The target was an ATP-binding protein from Azonexaceae.

Target sequence: MAANSTDISVCARLSELPRLMLALAAEARQLGCSEDITLRLQLIVEELFTNTVTHGHGSGNDATVTCRITPHPSGILLRYADAAPAYDLTRAPEQTASEAVIGGLGIALVRGLSQDVRYARQDGLNVCEILI

Starting minibinder: EEKRRKLSKAIIKDVIKFARKKLKENGGEDLDEVKEEVYEYLDEEIKDIDDEEFRKILKIILERLIDKIIAIFQLWKELEKEEEEEEQ

Modelled complex:
């Protein structure tokens, strides 16, 4: 009850990324997050969003991404949901050097930036819950 | 494989900490110089890794991470600037 949580929703298009980043920073600021937590949040969401856009090919054109951050005793809890085809980031294979050149930052980076990462497929949504 | 994951997490943490330190020390001025210093720090962190493929992967991933950190810092500066102008 100390702070309000707000859903931040954008279309899964790379052109929406700057708007998403700024909205996350504003919400983190209202929750009193440190600069370190805010930076980690933005890096994680950028990676997840890029994966959503990449893996959303051939699916609905207006797929929505919804982010919610809530206070947690040890940091913040991010809920990231997208309507793309099922894709479990936590089970992605490790990258080779050539894949790293053309790919994103991957699950290793998300885990390195966070305390815990969980995935579920629920009601047609990919849902990641990440403790930062 | 688990040793690689633990090493990656440790290096990521060190790079983030160093980048934030340098960005704060320079007050957001001369970001190209900060970027170069953080790249040099990364090269020192990974130079002794015997596994050449793993070292290459880390370098690629972490250079992209450094670029993203600097870009986010610039967004934070622009947000602060806009808020100051609105308050006047």

Every structure and effect on binding described here was predicted by computation, not measured.

The first design made two changes in the binder's third helix, Ile60→Glu and Ile61→Lys, and predicted affinity fell. Ile60 had rested against the target's Ala100 and Val101, whereas glutamate found no lasting partner. Lys61 leaned on target Leu105, but the binder shifted and its Lys24 lost a salt bridge to target Glu35. Placing charges beside a nonpolar patch was a plausible cause of the loss. The starting sequence remained the running best.

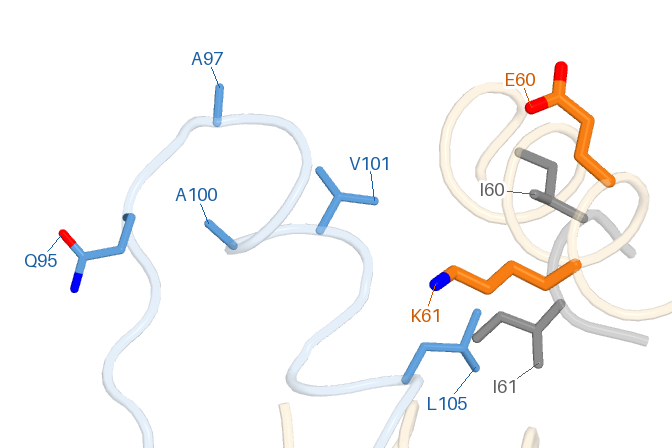
Ile60→Glu and Ile61→Lys near target Ala100, Val101 and Leu105, with old side chains gray, new ones orange and target residues blue. In every panel, a dashed line is a polar contact in that particular model; the description keeps to bonds found in a majority of the models.

With Lys6→Arg and Ser8→Phe, both in the first helix, the next design was predicted to bind better. Position 6 made no sustained contact with either side chain. Ser8 had made none either, but phenylalanine reached the target's Ala108 and Gly112. Such small residues leave room for a ring to lie close to the helix backbone, so Phe8 was the likelier contributor, although it was not tested alone. Both changes entered the running best.

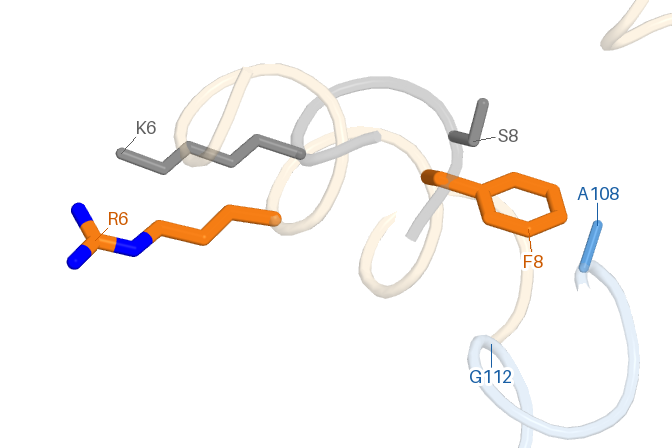
Ser8→Phe and Lys6→Arg, shown with target Ala108 and Gly112.

Lys9→Thr and Arg20→Asn in the first helix, with Ile57→Leu in the third, brought a large predicted loss. Lys9 had lain against target Gly112 and hydrogen-bonded to the backbone of target Ser114; the shorter threonine only grazed Gly112. Asn20 gave up arginine's contacts with target Glu35 and Leu39, and Leu57 no longer engaged target Thr96 and Ala97. With all of these weakened together, no single change could be blamed, and none was kept.

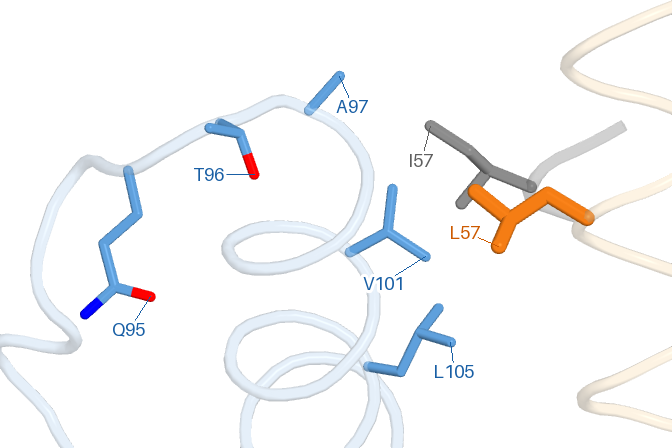
Ile57→Leu near target Thr96, Ala97 and Val101.

Computed binding went down sharply with Lys9→Tyr, Arg64→His and Ile69→Leu. Tyrosine lacked lysine's hydrogen bond to the target's Ser114 backbone. In the third helix, His64 stayed against target Leu105 but lost arginine's salt bridge to target Glu47, as might be expected of a shorter, mostly neutral side chain. Leu69 retained target Leu39 but let go of Leu43. The running best stood.

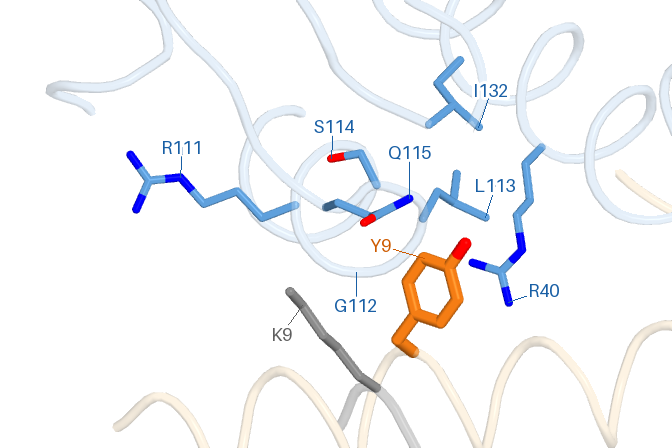
Lys9→Tyr beside target Gly112, Leu113 and Ser114.

Another design combined Ile12→Arg, Lys56→Glu and Ile60→Thr, and was predicted to bind far worse. It could not be placed reliably on the target, so its new contacts were unknown. In the running best, first-helix Ile12 sat against target Gly112, while third-helix Lys56 and Ile60 only brushed the surface around target Ala97. A long, charged arginine may have fitted poorly so near the target's backbone, but that remained a guess. The design was dropped.

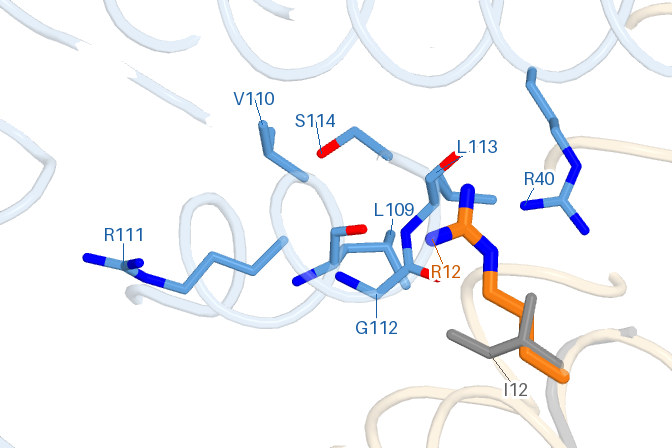
Ile12→Arg, drawn in the running best's pose, near target Leu109, Gly112 and Leu113.

Predicted affinity fell when Glu1→Leu, Arg20→Asn and Glu53→Asp were made together. At the binder's N-terminus, leucine removed a negative charge close to target Glu94, in principle a helpful step. However, Asn20 lost the salt bridge to target Glu35, and the shorter Asp53, in the third helix, lost a hydrogen bond to the backbone of target Ala97. The binder's Trp76 also lost its hydrogen bond to target Gln42, showing that effects could reach unchanged residues. Nothing was carried forward.

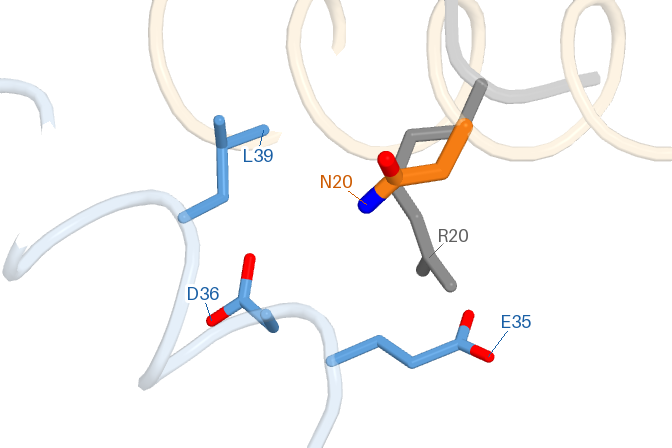
Arg20→Asn near target Glu35, Asp36 and Leu39.

The third-helix pair Lys68→Ile and Trp76→Asn gave a predicted loss. Lys68 had formed salt bridges with the target's Glu46 and Glu47; isoleucine still touched target Leu43 and Glu46 but offered those acids no countercharge. Trp76 had covered target Leu39 and hydrogen-bonded to Gln42, while the small asparagine hardly reached the surface. Lost charge pairing, lost packing or both could have been responsible, and the running best was retained.

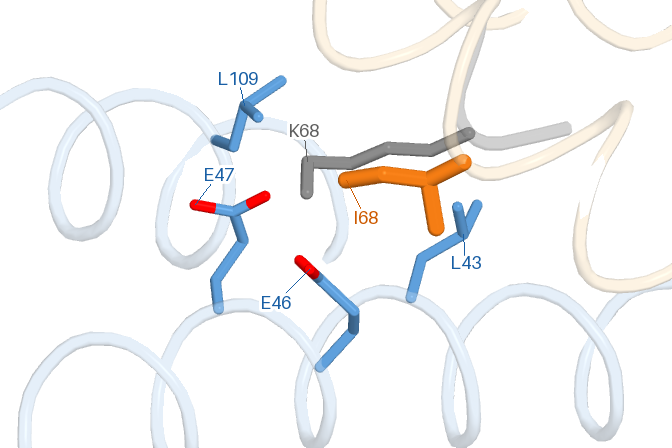
Lys68→Ile facing target Leu43, Glu46 and Glu47.

Lys24→Arg in the first helix and Ile69→Val in the third left computed binding about the same. Arginine preserved the salt bridge to target Glu35, and valine, though a carbon smaller than isoleucine, still met target Leu39 and Leu43. Each replacement conserved the chemistry of the original, which probably explained the tolerance. Neither was adopted.

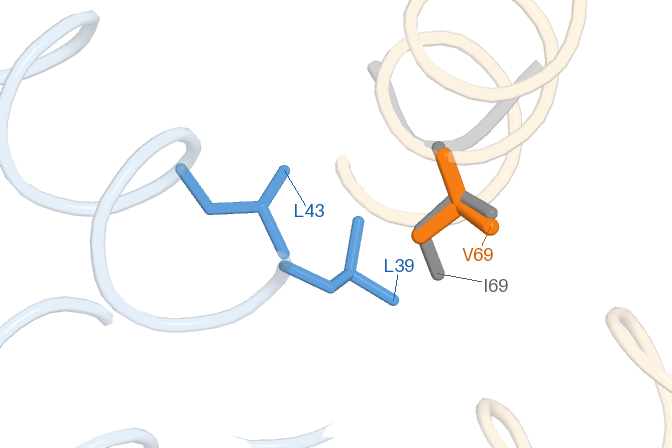
Ile69→Val beside target Leu39 and Leu43.

After Ile57→Gln and Lys68→Arg, predicted affinity was essentially unchanged. Gln57 came away from target Thr96 and Ala97, suggesting that this contact contributed little. Arg68 lay against target Glu46 without lysine's salt bridges, so those particular bridges also appeared dispensable, although a positive charge near the acids may still have helped. The running best stayed in place.

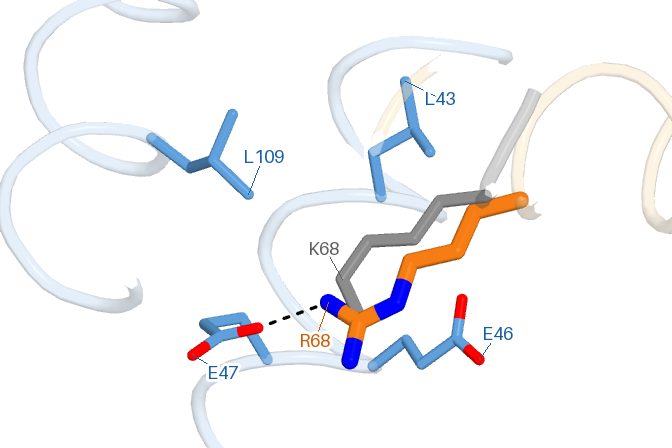
Lys68→Arg near target Leu43, Glu46 and Glu47.

A design carrying Phe8→Tyr, Arg20→Asn and Glu53→Met was predicted to bind worse. Tyrosine kept the ring on target Ala108 and Gly112 and added hydrogen bonds to the backbone of target Ala108 and Leu109. Meanwhile, Asn20 again gave up the bridge to target Glu35, and Met53 lost the bond to target Ala97. Any benefit from tyrosine could have been masked by its companions, and all were discarded.

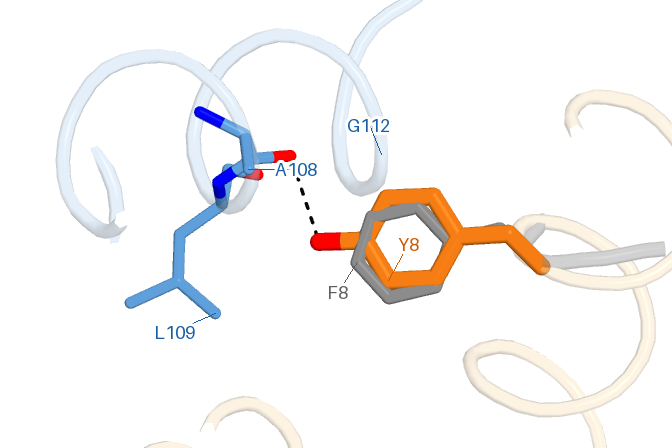
Phe8→Tyr beside target Ala108, Leu109 and Gly112.

Leu65→Glu and Leu75→Ala, both in the third helix, sent predicted affinity steeply down. No dependable bound arrangement emerged, leaving only the old contacts to reason from. Leu65 had nestled against the target's Leu43 and Leu109, and Leu75 against its Leu22. Burying a carboxylate among leucines costs favorable interactions with water, and alanine offers little packing surface, so either change could have hurt. Neither was kept.

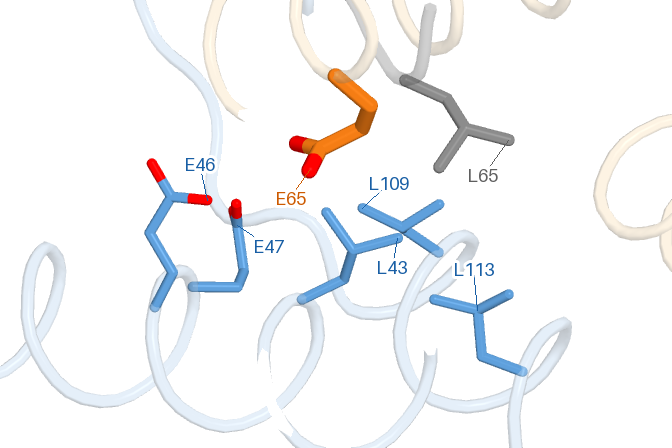
Leu65→Glu among target Leu43, Leu109 and Leu113.

Arg20→Val, Ile72→Leu and Leu75→Phe together produced a predicted gain. In the third helix, Phe75 kept target Leu22 and extended to Pro18, and the neighboring binder residue Trp76 also settled against Leu22. Leu72 held only target Gln42, where isoleucine had also reached Met21, Leu39 and Leu43, and Val20 lost the bridge to target Glu35. Better aromatic coverage may have outweighed those losses. Evidently the Arg20 bridge was not essential, a reason for caution in blaming the Asn20 results on its absence. This design became the running best.

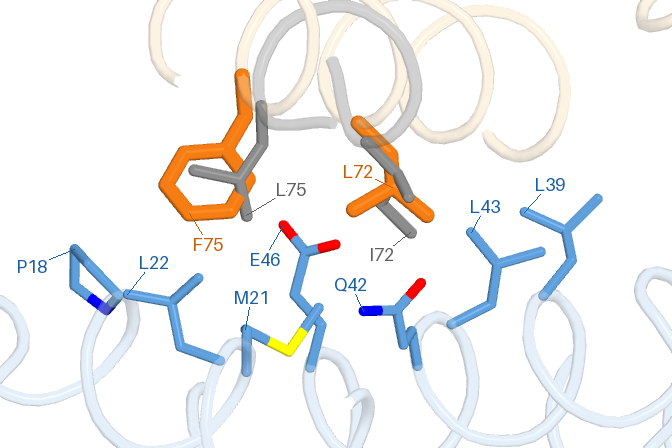
Ile72→Leu and Leu75→Phe near target Pro18, Leu22 and Gln42.

Next came Phe8→Leu, Arg64→Met and Leu65→Ala, and computed binding went far down. The binder's position was too uncertain for new contacts to be read. The changes removed the ring over target Ala108 and Gly112, the charge paired with target Glu47, and most of the side chain touching target Leu109. That was consistent with an important role for Leu65, without isolating it. The running best held.

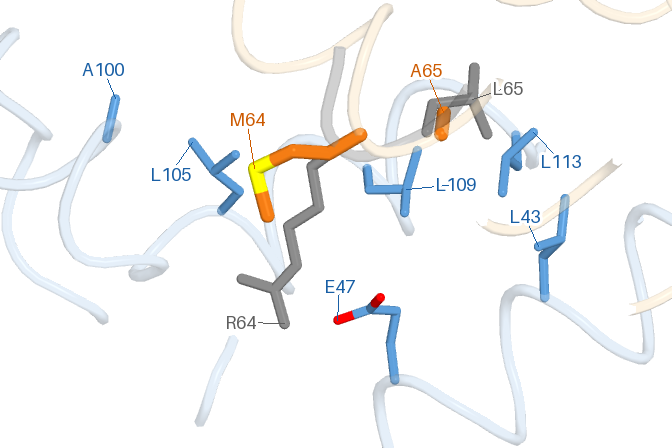
Arg64→Met and Leu65→Ala with target Leu43, Glu47 and Leu109.

Predicted affinity scarcely moved with Lys24→Arg, Glu53→Lys and Ile57→Ala. Arg24 maintained the bridge to target Glu35, while Lys53 and Ala57 lost their hold on the target's Thr96–Ala97 stretch. That a charge reversal and a truncation were tolerated together suggested that this end of the third helix carried little of the interface. The changes were not retained.

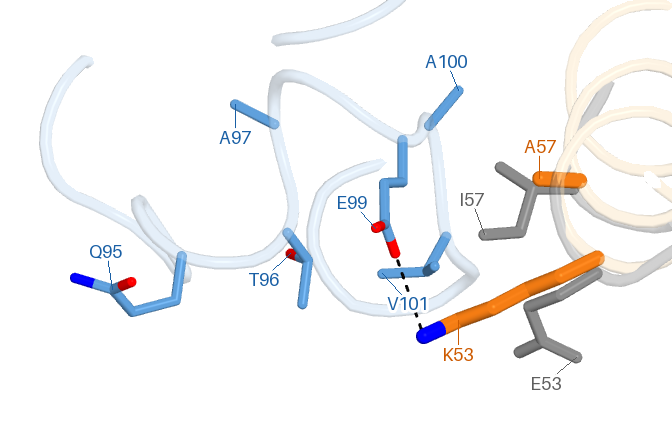
Ile57→Ala and Glu53→Lys near target Thr96 and Ala97.

The combination of Arg64→Lys, Leu65→Ala and Leu72→Ala was predicted to bind much worse, and it yielded no trustworthy complex. The original residues had met target Glu47, Leu109 and Gln42, respectively. Lysine conserved the positive charge, so suspicion fell more naturally on trimming the leucines, which probably hollowed out the binding face of the third helix. The design was set aside.

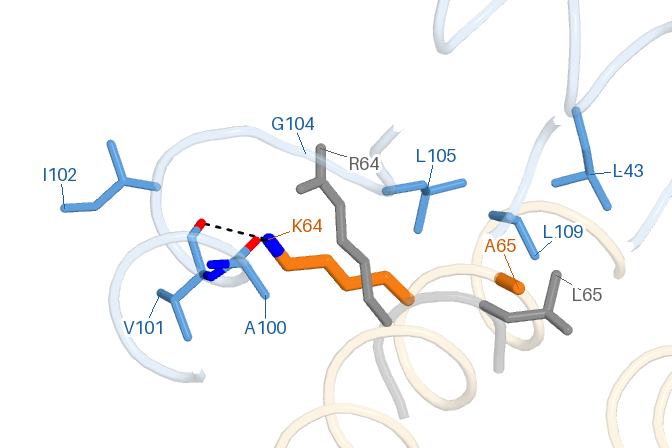
Arg64→Lys and Leu65→Ala with target Leu43, Leu105 and Leu109.

With Ile12→Val, Lys13→Gly and Arg64→Tyr, predicted affinity rose. In the first helix, Val12 still touched target Gly112, and position 13 only skimmed target Arg40 before and after. Tyr64 exchanged the salt bridge to target Glu47 for a hydrogen bond and laid its ring against target Leu105 and Leu109. A polar tip on a nonpolar ring seemed well suited to this mixed surface, though tyrosine was not tested alone. Binder Ile61 and Leu72 also gained contacts with target Ala108 and Leu43, respectively. The changes all joined the running best.

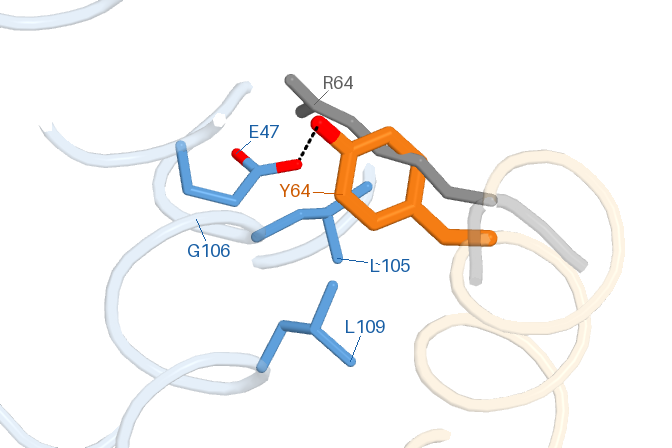
Arg64→Tyr beside target Glu47, Leu105 and Leu109.

Glu53→Ala, Asp67→Asn and Trp76→Met, all in the third helix, made no appreciable difference to computed binding. Ala53 lost the backbone bond to target Ala97, and position 67 had no regular partner in either form. Met76 only brushed target Leu22, Ala25 and Gln42, which tryptophan had covered. A new contact between binder Leu79 and target Pro18 may have compensated, or the tryptophan may have mattered less than its size implied. The running best was unchanged.

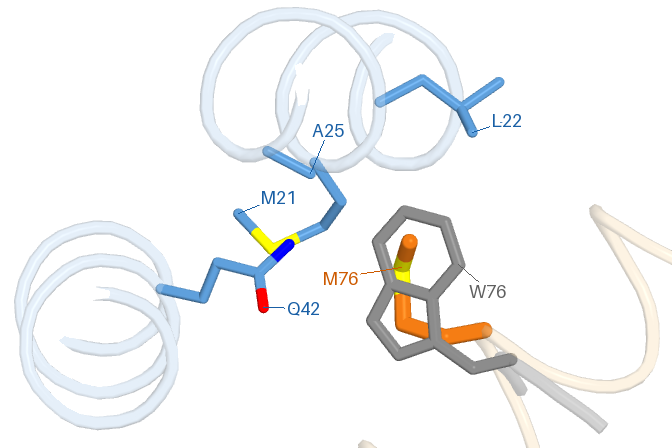
Trp76→Met near target Leu22, Ala25 and Gln42.

A large predicted loss followed Lys9→Ile, Ile16→Val and Leu72→Thr. Isoleucine's side chain could not hydrogen-bond to the target's Ser114 backbone, and Val16, in the first helix, drew back from target Arg40. The smaller, more polar Thr72 kept target Leu39 but lost Gln42 and Leu43. Both helices thus appeared to loosen their grip, despite some new contacts elsewhere, and the changes were dropped.

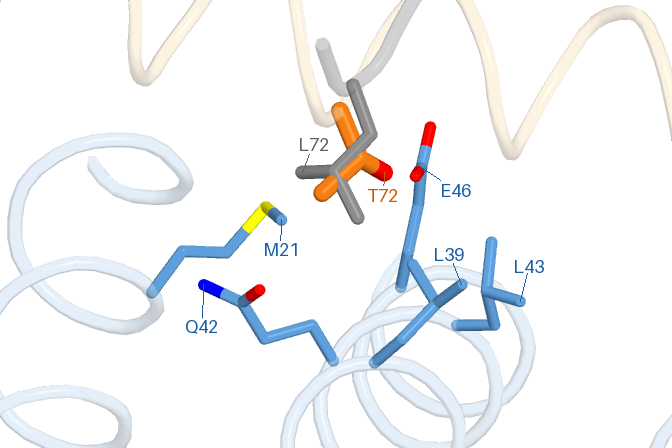
Leu72→Thr facing target Leu39, Gln42 and Leu43.

The overall best design carried Lys6→Arg, Ser8→Phe, Ile12→Val, Lys13→Gly, Arg20→Val, Arg64→Tyr, Ile72→Leu and Leu75→Phe. It was predicted to bind far better than the start, with a confidently modelled interface.

Final sequence: EEKRRRLFKAIVGDVIKFAVKKLKENGGEDLDEVKEEVYEYLDEEIKDIDDEEFRKILKIILEYLIDKIIALFQFWKELEKEEEEEEQ

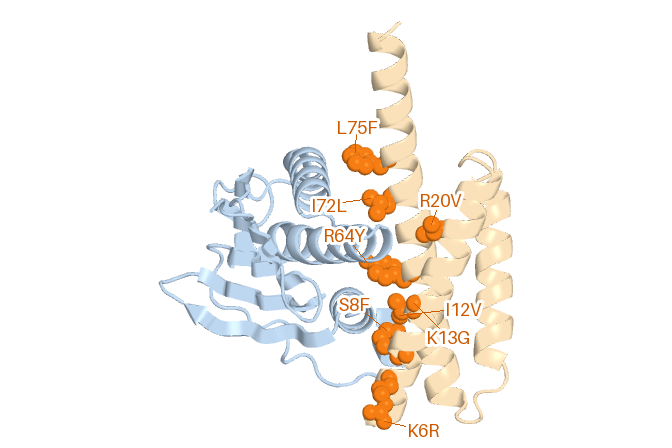
The whole final complex, with the target pale blue, the binder pale orange and side chains differing from the start as orange spheres.

The predictions favored a largely nonpolar face, built from the binder's first and third helices and supported by a few polar contacts. On the first helix, that meant an aromatic ring at position 8 and a compact hydrophobic residue at 12, both against target Gly112, with lysine at 9 reaching the backbone of target Ser114. On the third, it meant tyrosine at 64 spanning target Glu47, Leu105 and Leu109, leucine at 65 against target Leu109, and a positive residue at 68 near target Glu46 and Glu47. Farther along, the favored design placed leucine at 72 over target Leu39, Gln42 and Leu43, and phenylalanine at 75 over target Pro18 and Leu22. Binder positions 53 and 57 were more forgiving, and 76 accepted methionine.

The predictions argued most consistently against replacing binder Lys9 or Leu65, since every design that did so suffered a large computed loss. They also disfavored designs with charges at binder positions 12, 60 and 61, asparagine at 20, or small side chains at 72 and 75. Because changes always came in groups, each of these preferences remained an inference from combinations.